# Side-chain edits in a minibinder against a response regulatory domain

The target is a response regulatory domain-containing protein from Bacteria candidate phyla.

Target sequence: MSKILMIEDDIMLAQMYQRKLEENGLSVKLAYSGTEGLAEAQMEKPDLILLDIMMPKMNGFDVLKRLKENIILKEIPVIVLTALTQDSDREESKKLGAVDYLIKSDFTPGQIIDKIQKYLK

Starting binder sequence: MSDLEIQIKILKQIKKELKQILKNGFNNERSKIILIKLSARTQQLMIEYFSPEFAKEYLKLIKKAKKKKSDSDFEKLIEFVDKKLEEIKKELQ

Predicted structure:
């Protein structure tokens, strides 16, 4: 069973994605902050990380950078799933090592689940 | 938690954030951040937990309110949310 860590400060939204991913046979751990997310990534060593870069207190780009600077964690694919629509944010995520950048408003929840699953096969 | 209880929680949070925007005005960084988060998050939650008809109308109203940035458009959106809240609370009783 593939293990996902989702780093998302909106509790209701995170729980909605967790429910949908678990209905598709995936194991999902939630972290509601960047600091919690970095700690959980180290403990859980998930197969995939879903990261919202628009979080309070800790810049999501800093989270992504720290994940990719860690010699063990850098091998874990990171998908950015965020409200930010600017090309500059997308390009920064790519430069920092994200494997994909999904804008929440471009997709239904089901479409987002389908895109995530392509990285777990 | 039941689907109706989840719907109430979502709508209450939306209403709270909309009132914050009205109180603080539209031309500050905090309101701008709230609007971005509100639109993206509520689109996902609306599609998942509400009827297609309600979700479509809500998304149309918030898109208009974001574009026009007027008190009256946000007040109409709050009223729309309040009507749904009252309906759901009656069903839950």
């Amino acid at each position: 069973m593939s293990k996902i860590l989702m780093i998302e400060d909106d509790i209701m939204l995170a729980q909605m994605y967790q429910r949908k991913l678990e209905e598709n046979g995936l194991s999902v751990k939630l972290a509601y902050s960047g600091t919690e997310g970095l700690a959980e990534a180290q403990m859980e060593k998930p197969d995939l990380i879903l990261l919202d870069i628009m979080m309070p207190k800790m810049n999501g780009f800093d989270v992504l950078k720290r994940l990719k600077e860690n010699i063990i964690l850098k091998e874990i694919p990171v998908i950015v799933l965020t409200a930010l629509t600017q090309d500059s944010d997308r390009e920064e995520s790519k430069k920092l090592g994200a494997v994909d950048y999904l804008i929440k408003s471009d997709f239904t929840p089901g479409q987002i689940i389908d895109k995530i699953q392509k990285y777990l096969k | 938690m039941s689907d109706l209880e989840i719907q109430i929680k979502i709508l209450k949070q939306i209403k709270k954030e909309l009132k914050q925007i009205l109180k603080n005005g539209f031309n500050n960084e905090r309101s701008k951040i709230i609007l971005i988060k509100l639109s993206a998050r509520t689109q996902q939650l609306m599609i998942e937990y509400f009827s297609p008809e309600f979700a479509k109308e809500y998304l149309k109203l918030i898109k208009k309110a974001k574009k026009k940035k007027s008190d009256s458009d946000f007040e109409k959106l709050i009223e729309f949310v309040d009507k749904k809240l009252e309906e759901i609370k009656k069903e839950l009783q």

All structures and binding outcomes described here are computed predictions, and none has been measured experimentally.

## The first helix and the flank of the second

The first step makes the edit Ile10Phe in the binder's first helix, where isoleucine rests against target Met12. The variant is predicted to bind worse than the starting design, which remains the running best. Phenylalanine still meets Met12 and binder Asp3 gains a salt bridge to target Arg19, but binder Gln44 no longer packs against target Tyr17. The larger ring may shift the binder without finding a new partner.

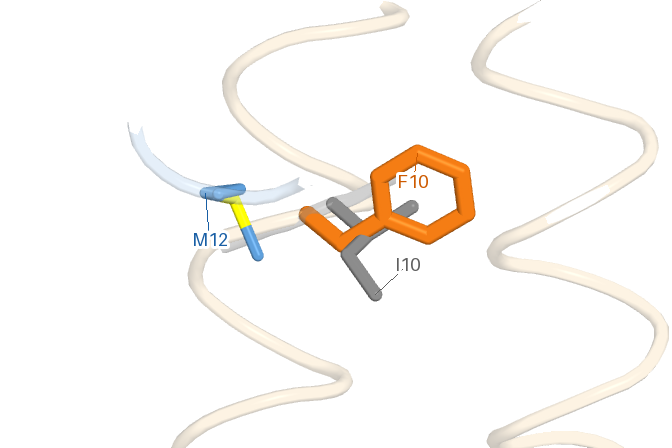
Binder edit Ile10Phe beside target Met12, with the old side chain in gray, the new one in orange and the target in blue. The close-ups each come from a single predicted structure, whose polar contacts are dashed; the text counts only contacts that most of the models share.

Asp3Glu/Ile10Val/Ile47Ser alters binder residues that respectively graze target Arg19, lie against Met12 and cover Pro109. The combination is predicted to be damaging and is set aside. Glu3 has no stable partner, Val10 only brushes Met12, and Ser47 scarcely reaches target Thr108 and Pro109. Binder Arg41 also stops packing on target Asp10. Lost nonpolar contact is a plausible cause, although no single edit can be blamed.

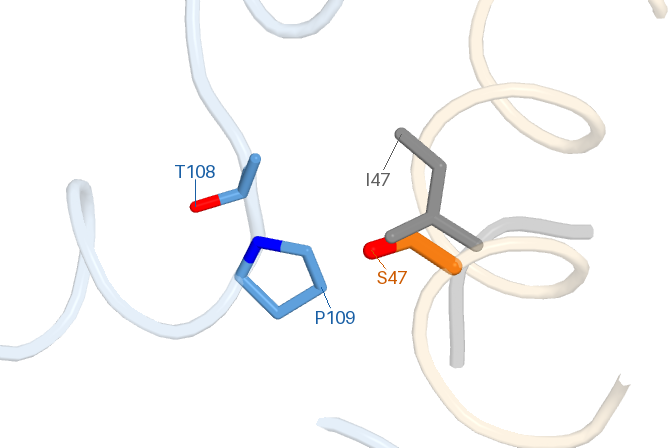
Binder edit Ile47Ser near target Thr108 and Pro109.

Gln43Met/Glu48Asp changes the binder's second helix, where Gln43 touches target Ser105 and Glu48 lies along target Met16 and Lys20, forming a salt bridge with the lysine. Predicted binding is far worse, and the complex cannot be modelled reliably. Aspartate keeps the charge with less reach, while methionine gives up a polar amide; either could contribute.

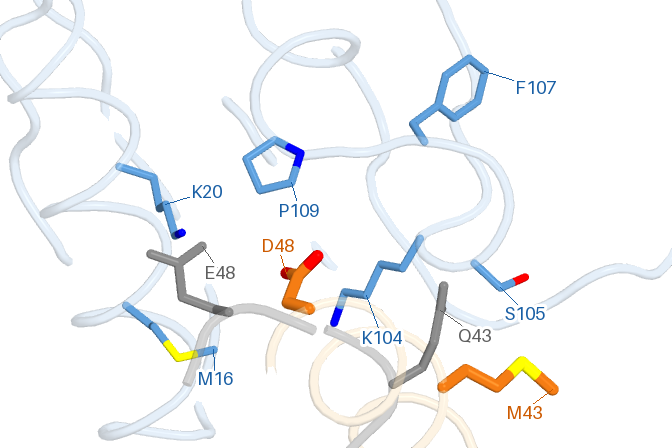
Binder edits Glu48Asp and Gln43Met, with target Met16, Lys20, Ser105 and Pro109.

## The middle of the second helix

In Ala40Gly/Arg41Lys, the original alanine sits against target Ala83 and Lys104, while the arginine packs on target Asp10 and Leu13 and pairs with the aspartate's charge. This step is predicted to be advantageous and gives a new running best. Gly40 only skims target Lys104 and Ser105, and Lys41 retains the salt bridge without the packing. Reduced bulk may let the helix settle more comfortably, but the contacts do not clearly explain the gain.

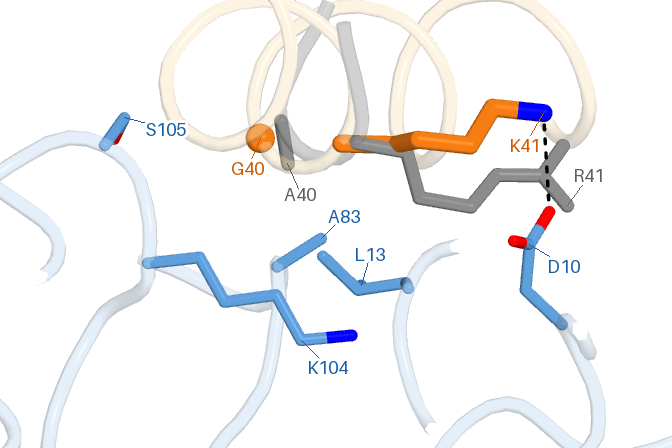
Binder edits Arg41Lys and Ala40Gly among target Asp10, Leu13, Ala83, Lys104 and Ser105.

In this running best, binder Gln43 touches target Ser105 and hydrogen-bonds to the backbone of Ser105 and Phe107. With Gln43Ile, the design is predicted to bind worse. Isoleucine makes only glancing contact with Ser105, and neighbouring binder Gln44 loses its packing on target Tyr17. A hydrocarbon side chain cannot satisfy backbone polar groups, which probably accounts for the decline.

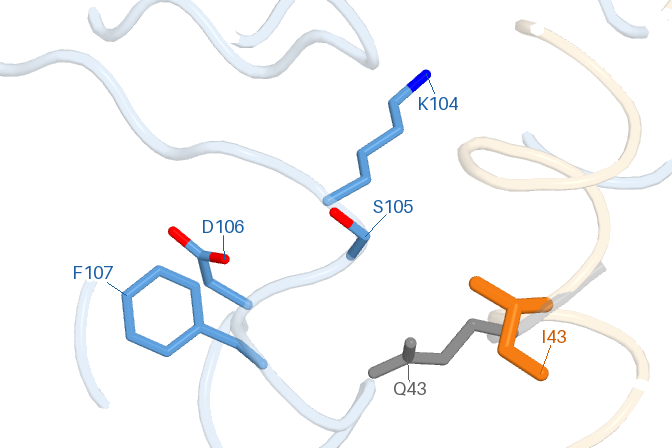
Binder edit Gln43Ile beside target residues Lys104 to Phe107.

The next step is Ile10Thr/Gln13Met/Gln44Leu. Binder Ile10 and Gln13 both contact target Met12. Binder Gln44 fits among target Leu13, Tyr17 and Pro109, with hydrogen bonds to Tyr17 and to the backbone of Lys104 and Phe107. The set is predicted to be severely damaging, and no dependable binding arrangement emerges. Loss of the Gln44 hydrogen bonds is a likely factor, though the simultaneous changes beside Met12 prevent a firm assignment.

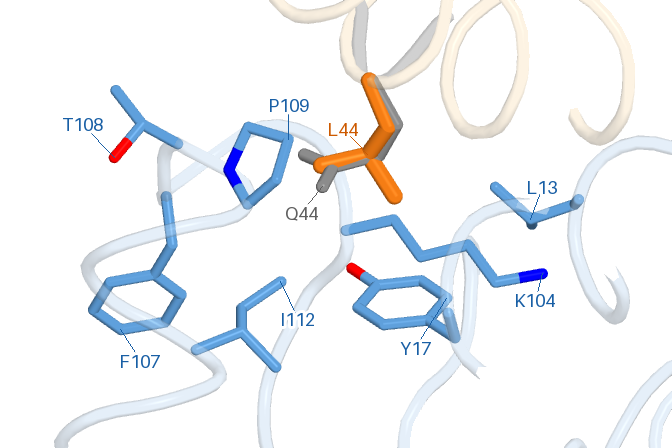
Binder edit Gln44Leu surrounded by target Leu13, Tyr17, Lys104, Phe107 and Pro109.

Ile47Glu replaces the binder side chain that covers target Pro109. On its own, this edit is predicted to make binding far worse, leaving the binder's placement uncertain. A proline ring offers a nonpolar surface and nothing to compensate a carboxylate. Together with the earlier serine variant, this suggests that position 47 needs a hydrophobic residue.

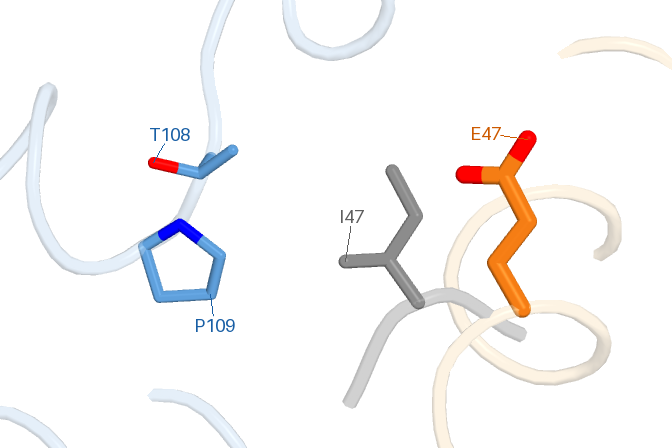
Binder edit Ile47Glu next to target Thr108 and Pro109.

Gln44Leu is then made alone, removing the amide that links the binder to target Tyr17 and the backbone of Lys104 and Phe107. The prediction is again for much worse binding. Leucine actually packs widely, against target Leu13, Tyr17, Lys104, Thr108, Pro109 and Ile112, but it forms no hydrogen bonds. The pocket therefore seems to need a polar partner despite its largely hydrophobic walls. This edit alone could also account for the large loss in the earlier combination containing it.

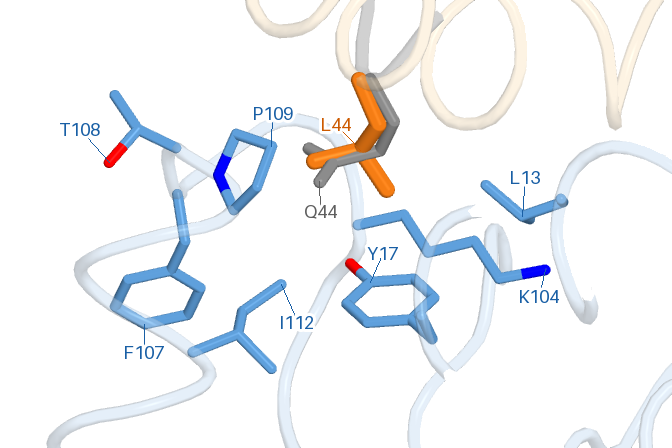
Binder edit Gln44Leu with target Leu13, Tyr17, Lys104, Phe107, Thr108, Pro109 and Ile112.

Lys9Met/Gln13Thr/Gln43Phe replaces the binder's Lys9 and Gln13, both against target Met12, along with the glutamine bonded to the backbone of target Ser105 and Phe107. The result is predicted to bind worse than the running best. Met9 preserves the Met12 contact, Thr13 has no lasting contact, and Phe43 lies on Ser105 without hydrogen bonds. Both the shorter residue at 13 and the missing amide at 43 may matter.

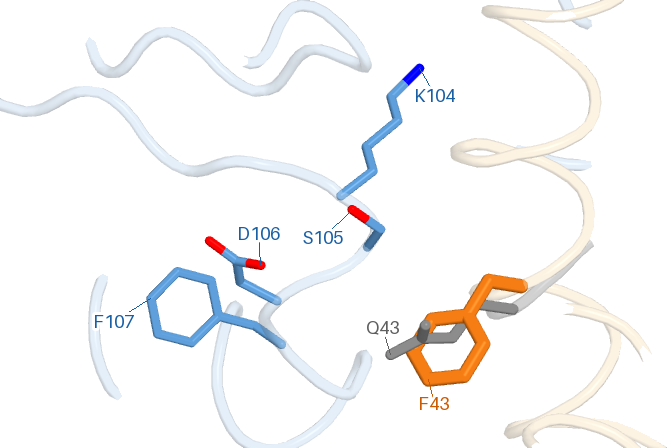
Binder edit Gln43Phe alongside target Lys104, Ser105, Asp106 and Phe107.

Gln43Leu exchanges that same backbone-bonding glutamine for an aliphatic residue of similar size. It is predicted to be strongly damaging, even though leucine still touches target Ser105 and binder Lys41 gains packing against target Glu8 and Lys104. Methionine, isoleucine, phenylalanine and leucine at position 43 all occur in poorer designs, which points to a need for hydrogen bonding. The contacts do not show why leucine costs more than isoleucine.

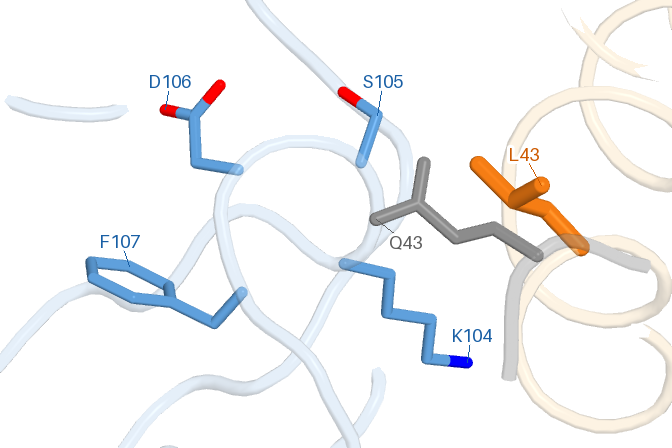
Binder edit Gln43Leu facing the target loop around Ser105 and Phe107.

## The second helix across target Met54, Asp10 and Met16

Lys37Leu/Gln44His/Tyr49Gln spans much of the second helix. Binder Lys37 forms a salt bridge with target Asp9 and both packs on Met54 and bonds to its backbone. Gln44 holds its hydrogen bonds around target Tyr17, and Tyr49 rests on target Met16. Far worse binding is predicted, with no trustworthy model of the complex. Histidine is polar but may not reproduce glutamine's geometry, and the loss of a charge and an aromatic contact could equally be responsible.

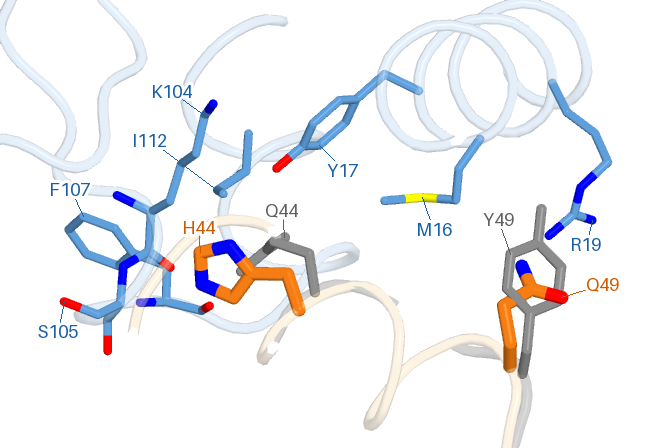
Binder edits Gln44His and Tyr49Gln, overlaid on the earlier design's pose, with target Met16, Tyr17, Lys104 and Phe107.

Binder Lys41, which pairs with target Asp10, is the subject of Lys41Tyr. This edit is predicted to be highly damaging and yields no convincing docked structure. The salt bridge is necessarily lost, but bulk may matter as well, since a rigid ring cannot bend away from the target as lysine or arginine can.

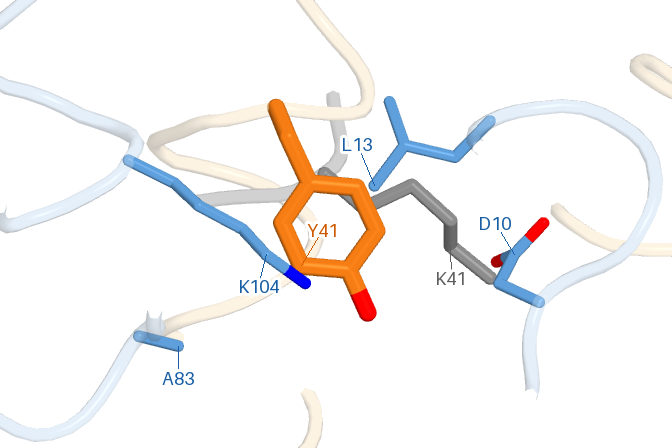
Binder edit Lys41Tyr near target Asp10, Leu13, Ala83 and Lys104.

Ile33Phe/Lys37Tyr/Leu45Gln affects binder Ile33 and Lys37, which both lie against target Met54, the lysine also pairing with target Asp9. Binder Leu45 covers target Leu13 and Met16. The variant is predicted to bind far worse, and its position on the target is unresolved. The new rings may crowd Met54, while glutamine brings a polar group to a hydrophobic patch; these effects cannot be separated.

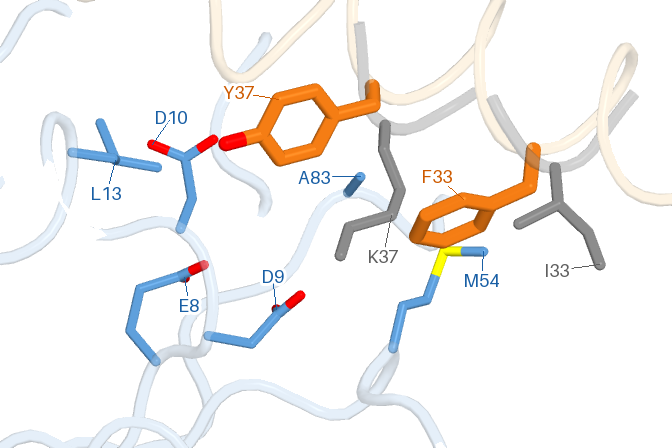
Binder edits Lys37Tyr and Ile33Phe, superimposed on the earlier design's pose, with target Asp9, Asp10 and Met54.

In Ile10Phe/Ile36Tyr/Gly40Trp, the original binder residues respectively contact target Met12, pack on Met54 and Ala83, and lightly brush Lys104 and Ser105. The step is predicted to be very damaging, and modelling does not settle on a credible complex. Ile10Phe is already unfavourable alone. The larger loss here may reflect tyrosine and tryptophan holding the second helix away from the target.

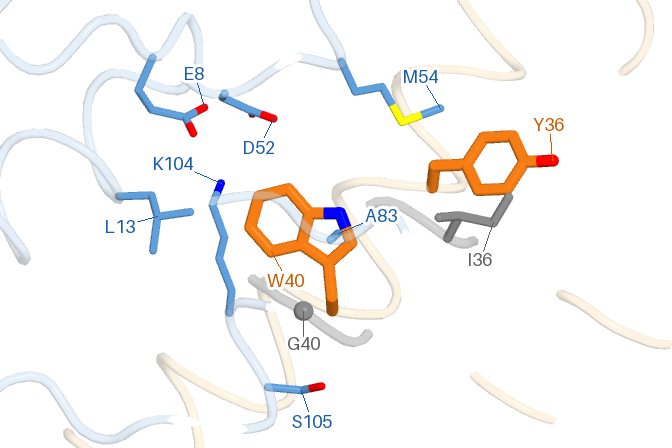
Binder edits Ile36Tyr and Gly40Trp beside target Met54, Ala83, Lys104 and Ser105.

## The acidic patch and the target helix bearing Met16

Gln13Arg returns to the binder's first helix, where the glutamine lies against target Met12. The design is predicted to bind better and becomes the running best. Arg13 forms a salt bridge with target Asp10. Because the edit is isolated, the gain belongs to it, most likely because a long, positively charged side chain can reach the target's acidic loop from this helix.

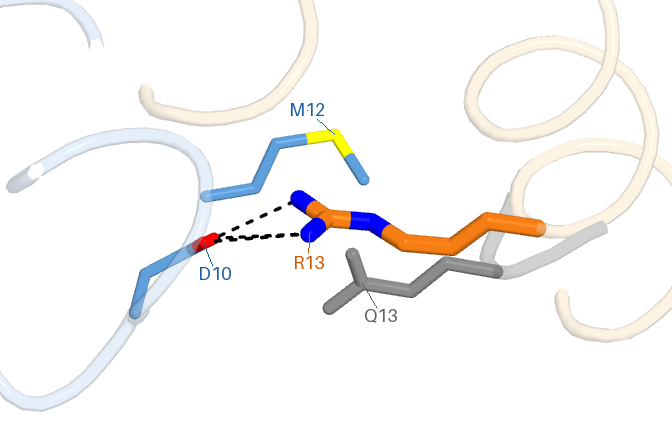
Binder edit Gln13Arg with target Asp10 and Met12.

Glu48Ile removes a binder glutamate that packs on target Met16 and Lys20 and now forms salt bridges with both Arg19 and Lys20. Binding is predicted to be far worse, and no reliable arrangement is found. Isoleucine gives up the charge pairing, and its short, branched shape may be unable to replace it with packing. As with the earlier aspartate, insufficient reach is a possible explanation.

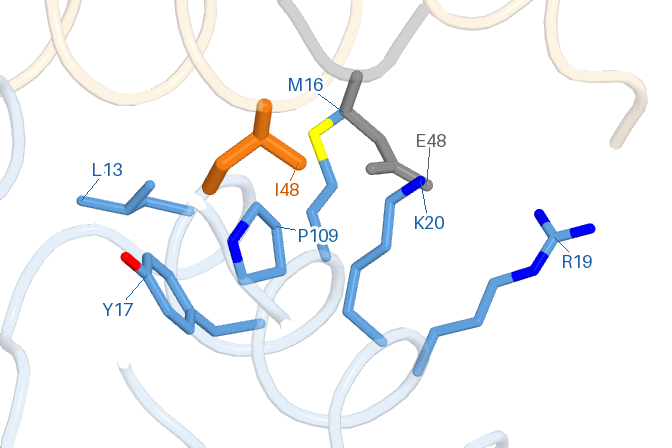
Binder edit Glu48Ile facing target Met16, Arg19 and Lys20.

Lys41Ser/Glu48Phe/Lys56Glu follows. In the running best, binder Lys41 now pairs with target Glu8, Asp9 and Asp52, touches Leu13 and bonds to the Met54 backbone, but also lies close to the like charge of target Lys104. Glu48 contacts target Met16, Arg19 and Lys20 as before, and Lys56, in the third helix, has no persistent target contact. The combination is predicted to be advantageous and is carried forward as the running best.

Ser41 hydrogen-bonds to target Lys104, Phe48 spreads across target Met16, Arg19 and Lys20, and Glu56 still has no steady partner. Binder Asp3 gains a salt bridge to target Arg19, and binder Arg13 takes up packing on target Met12 as binder Lys9 leaves it. Serine may relieve repulsion without the bulk of tyrosine, and phenylalanine may cover a surface that isoleucine cannot, though neither edit is tested alone. Evidently the design can do without salt bridges from positions 41 and 48.

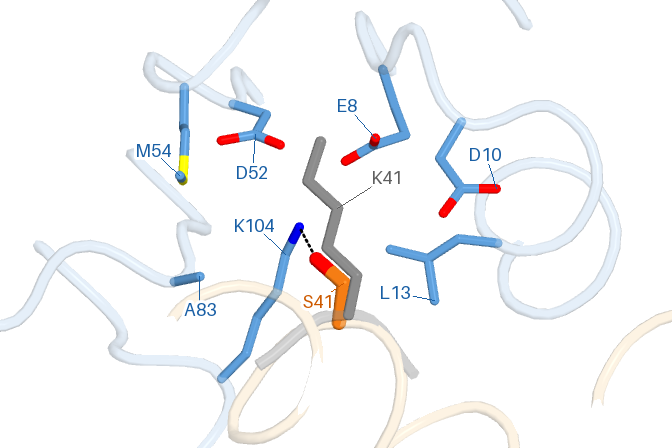
Binder edit Lys41Ser among target Glu8, Asp10, Asp52, Met54 and Lys104.

Arg13Gln/Phe48Glu restores starting residues in place of the arginine that engages target Asp10 and Met12 and the ring that lies over target Met16, Arg19 and Lys20. The reversion is predicted to bind worse and is not kept. Glu48 recovers its salt bridges, but Gln13 has no stable contact. Binder Asp3 also loses its bridge to target Arg19, and binder Ile33 leaves target Met54. The result agrees with the earlier benefit of Arg13, so it does not establish that phenylalanine itself outperforms glutamate.

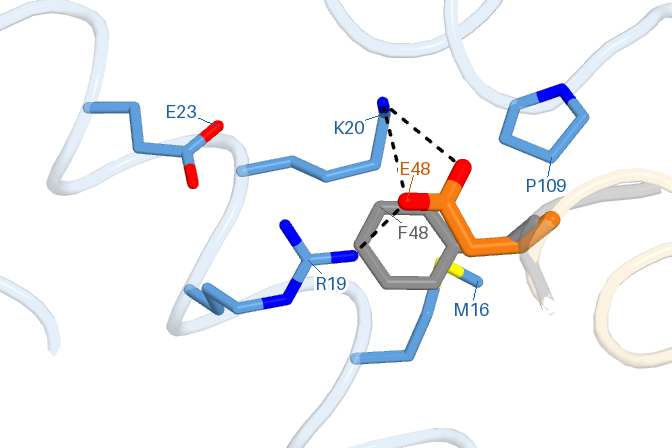
Binder edit Phe48Glu beside target Met16, Arg19, Lys20 and Glu23.

## The interface as a whole

The overall best design carries Gln13Arg/Ala40Gly/Arg41Ser/Glu48Phe/Lys56Glu relative to the start. It is predicted to bind far better than the starting design, and its interface is modelled with confidence.

Final binder sequence: MSDLEIQIKILKRIKKELKQILKNGFNNERSKIILIKLSGSTQQLMIFYFSPEFAEEYLKLIKKAKKKKSDSDFEKLIEFVDKKLEEIKKELQ

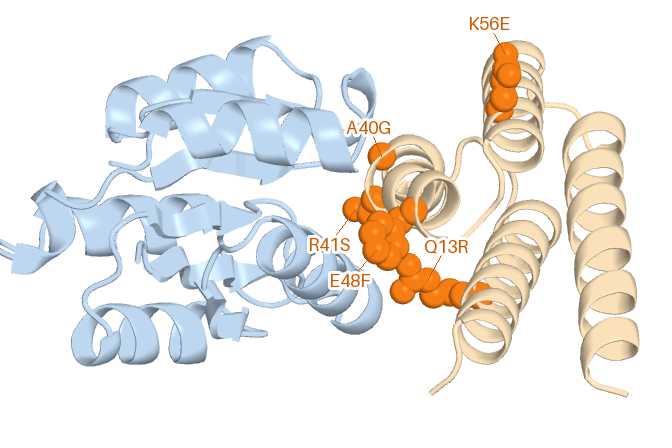
The final complex, with the target in pale blue, the binder in pale orange and side chains that differ from the start as orange spheres.

The predictions favor a second helix anchored by glutamines at binder positions 43 and 44, which hydrogen-bond to the target backbone between Lys104 and Phe107, with Gln44 also bonding to Tyr17. Around them, the best design keeps hydrophobic side chains: Ile47 on target Pro109, Leu45 and Tyr49 on the patch around target Met16, and Ile33 and Ile36, together with Lys37, on target Met54. Of these, only position 47 is tested by a single edit.

Small residues appear to suit binder positions 40 and 41, while position 48 seems to need reach across target Met16, Arg19 and Lys20, supplied by phenylalanine or glutamate. On the first helix, the predictions favor isoleucine at 10 against target Met12 and arginine at 13 paired with target Asp10. They argue against hydrophobic replacements for Gln43 or Gln44, a carboxylate at 47, short side chains at 48, and bulky aromatic rings at 41 and probably also at 36 and 40.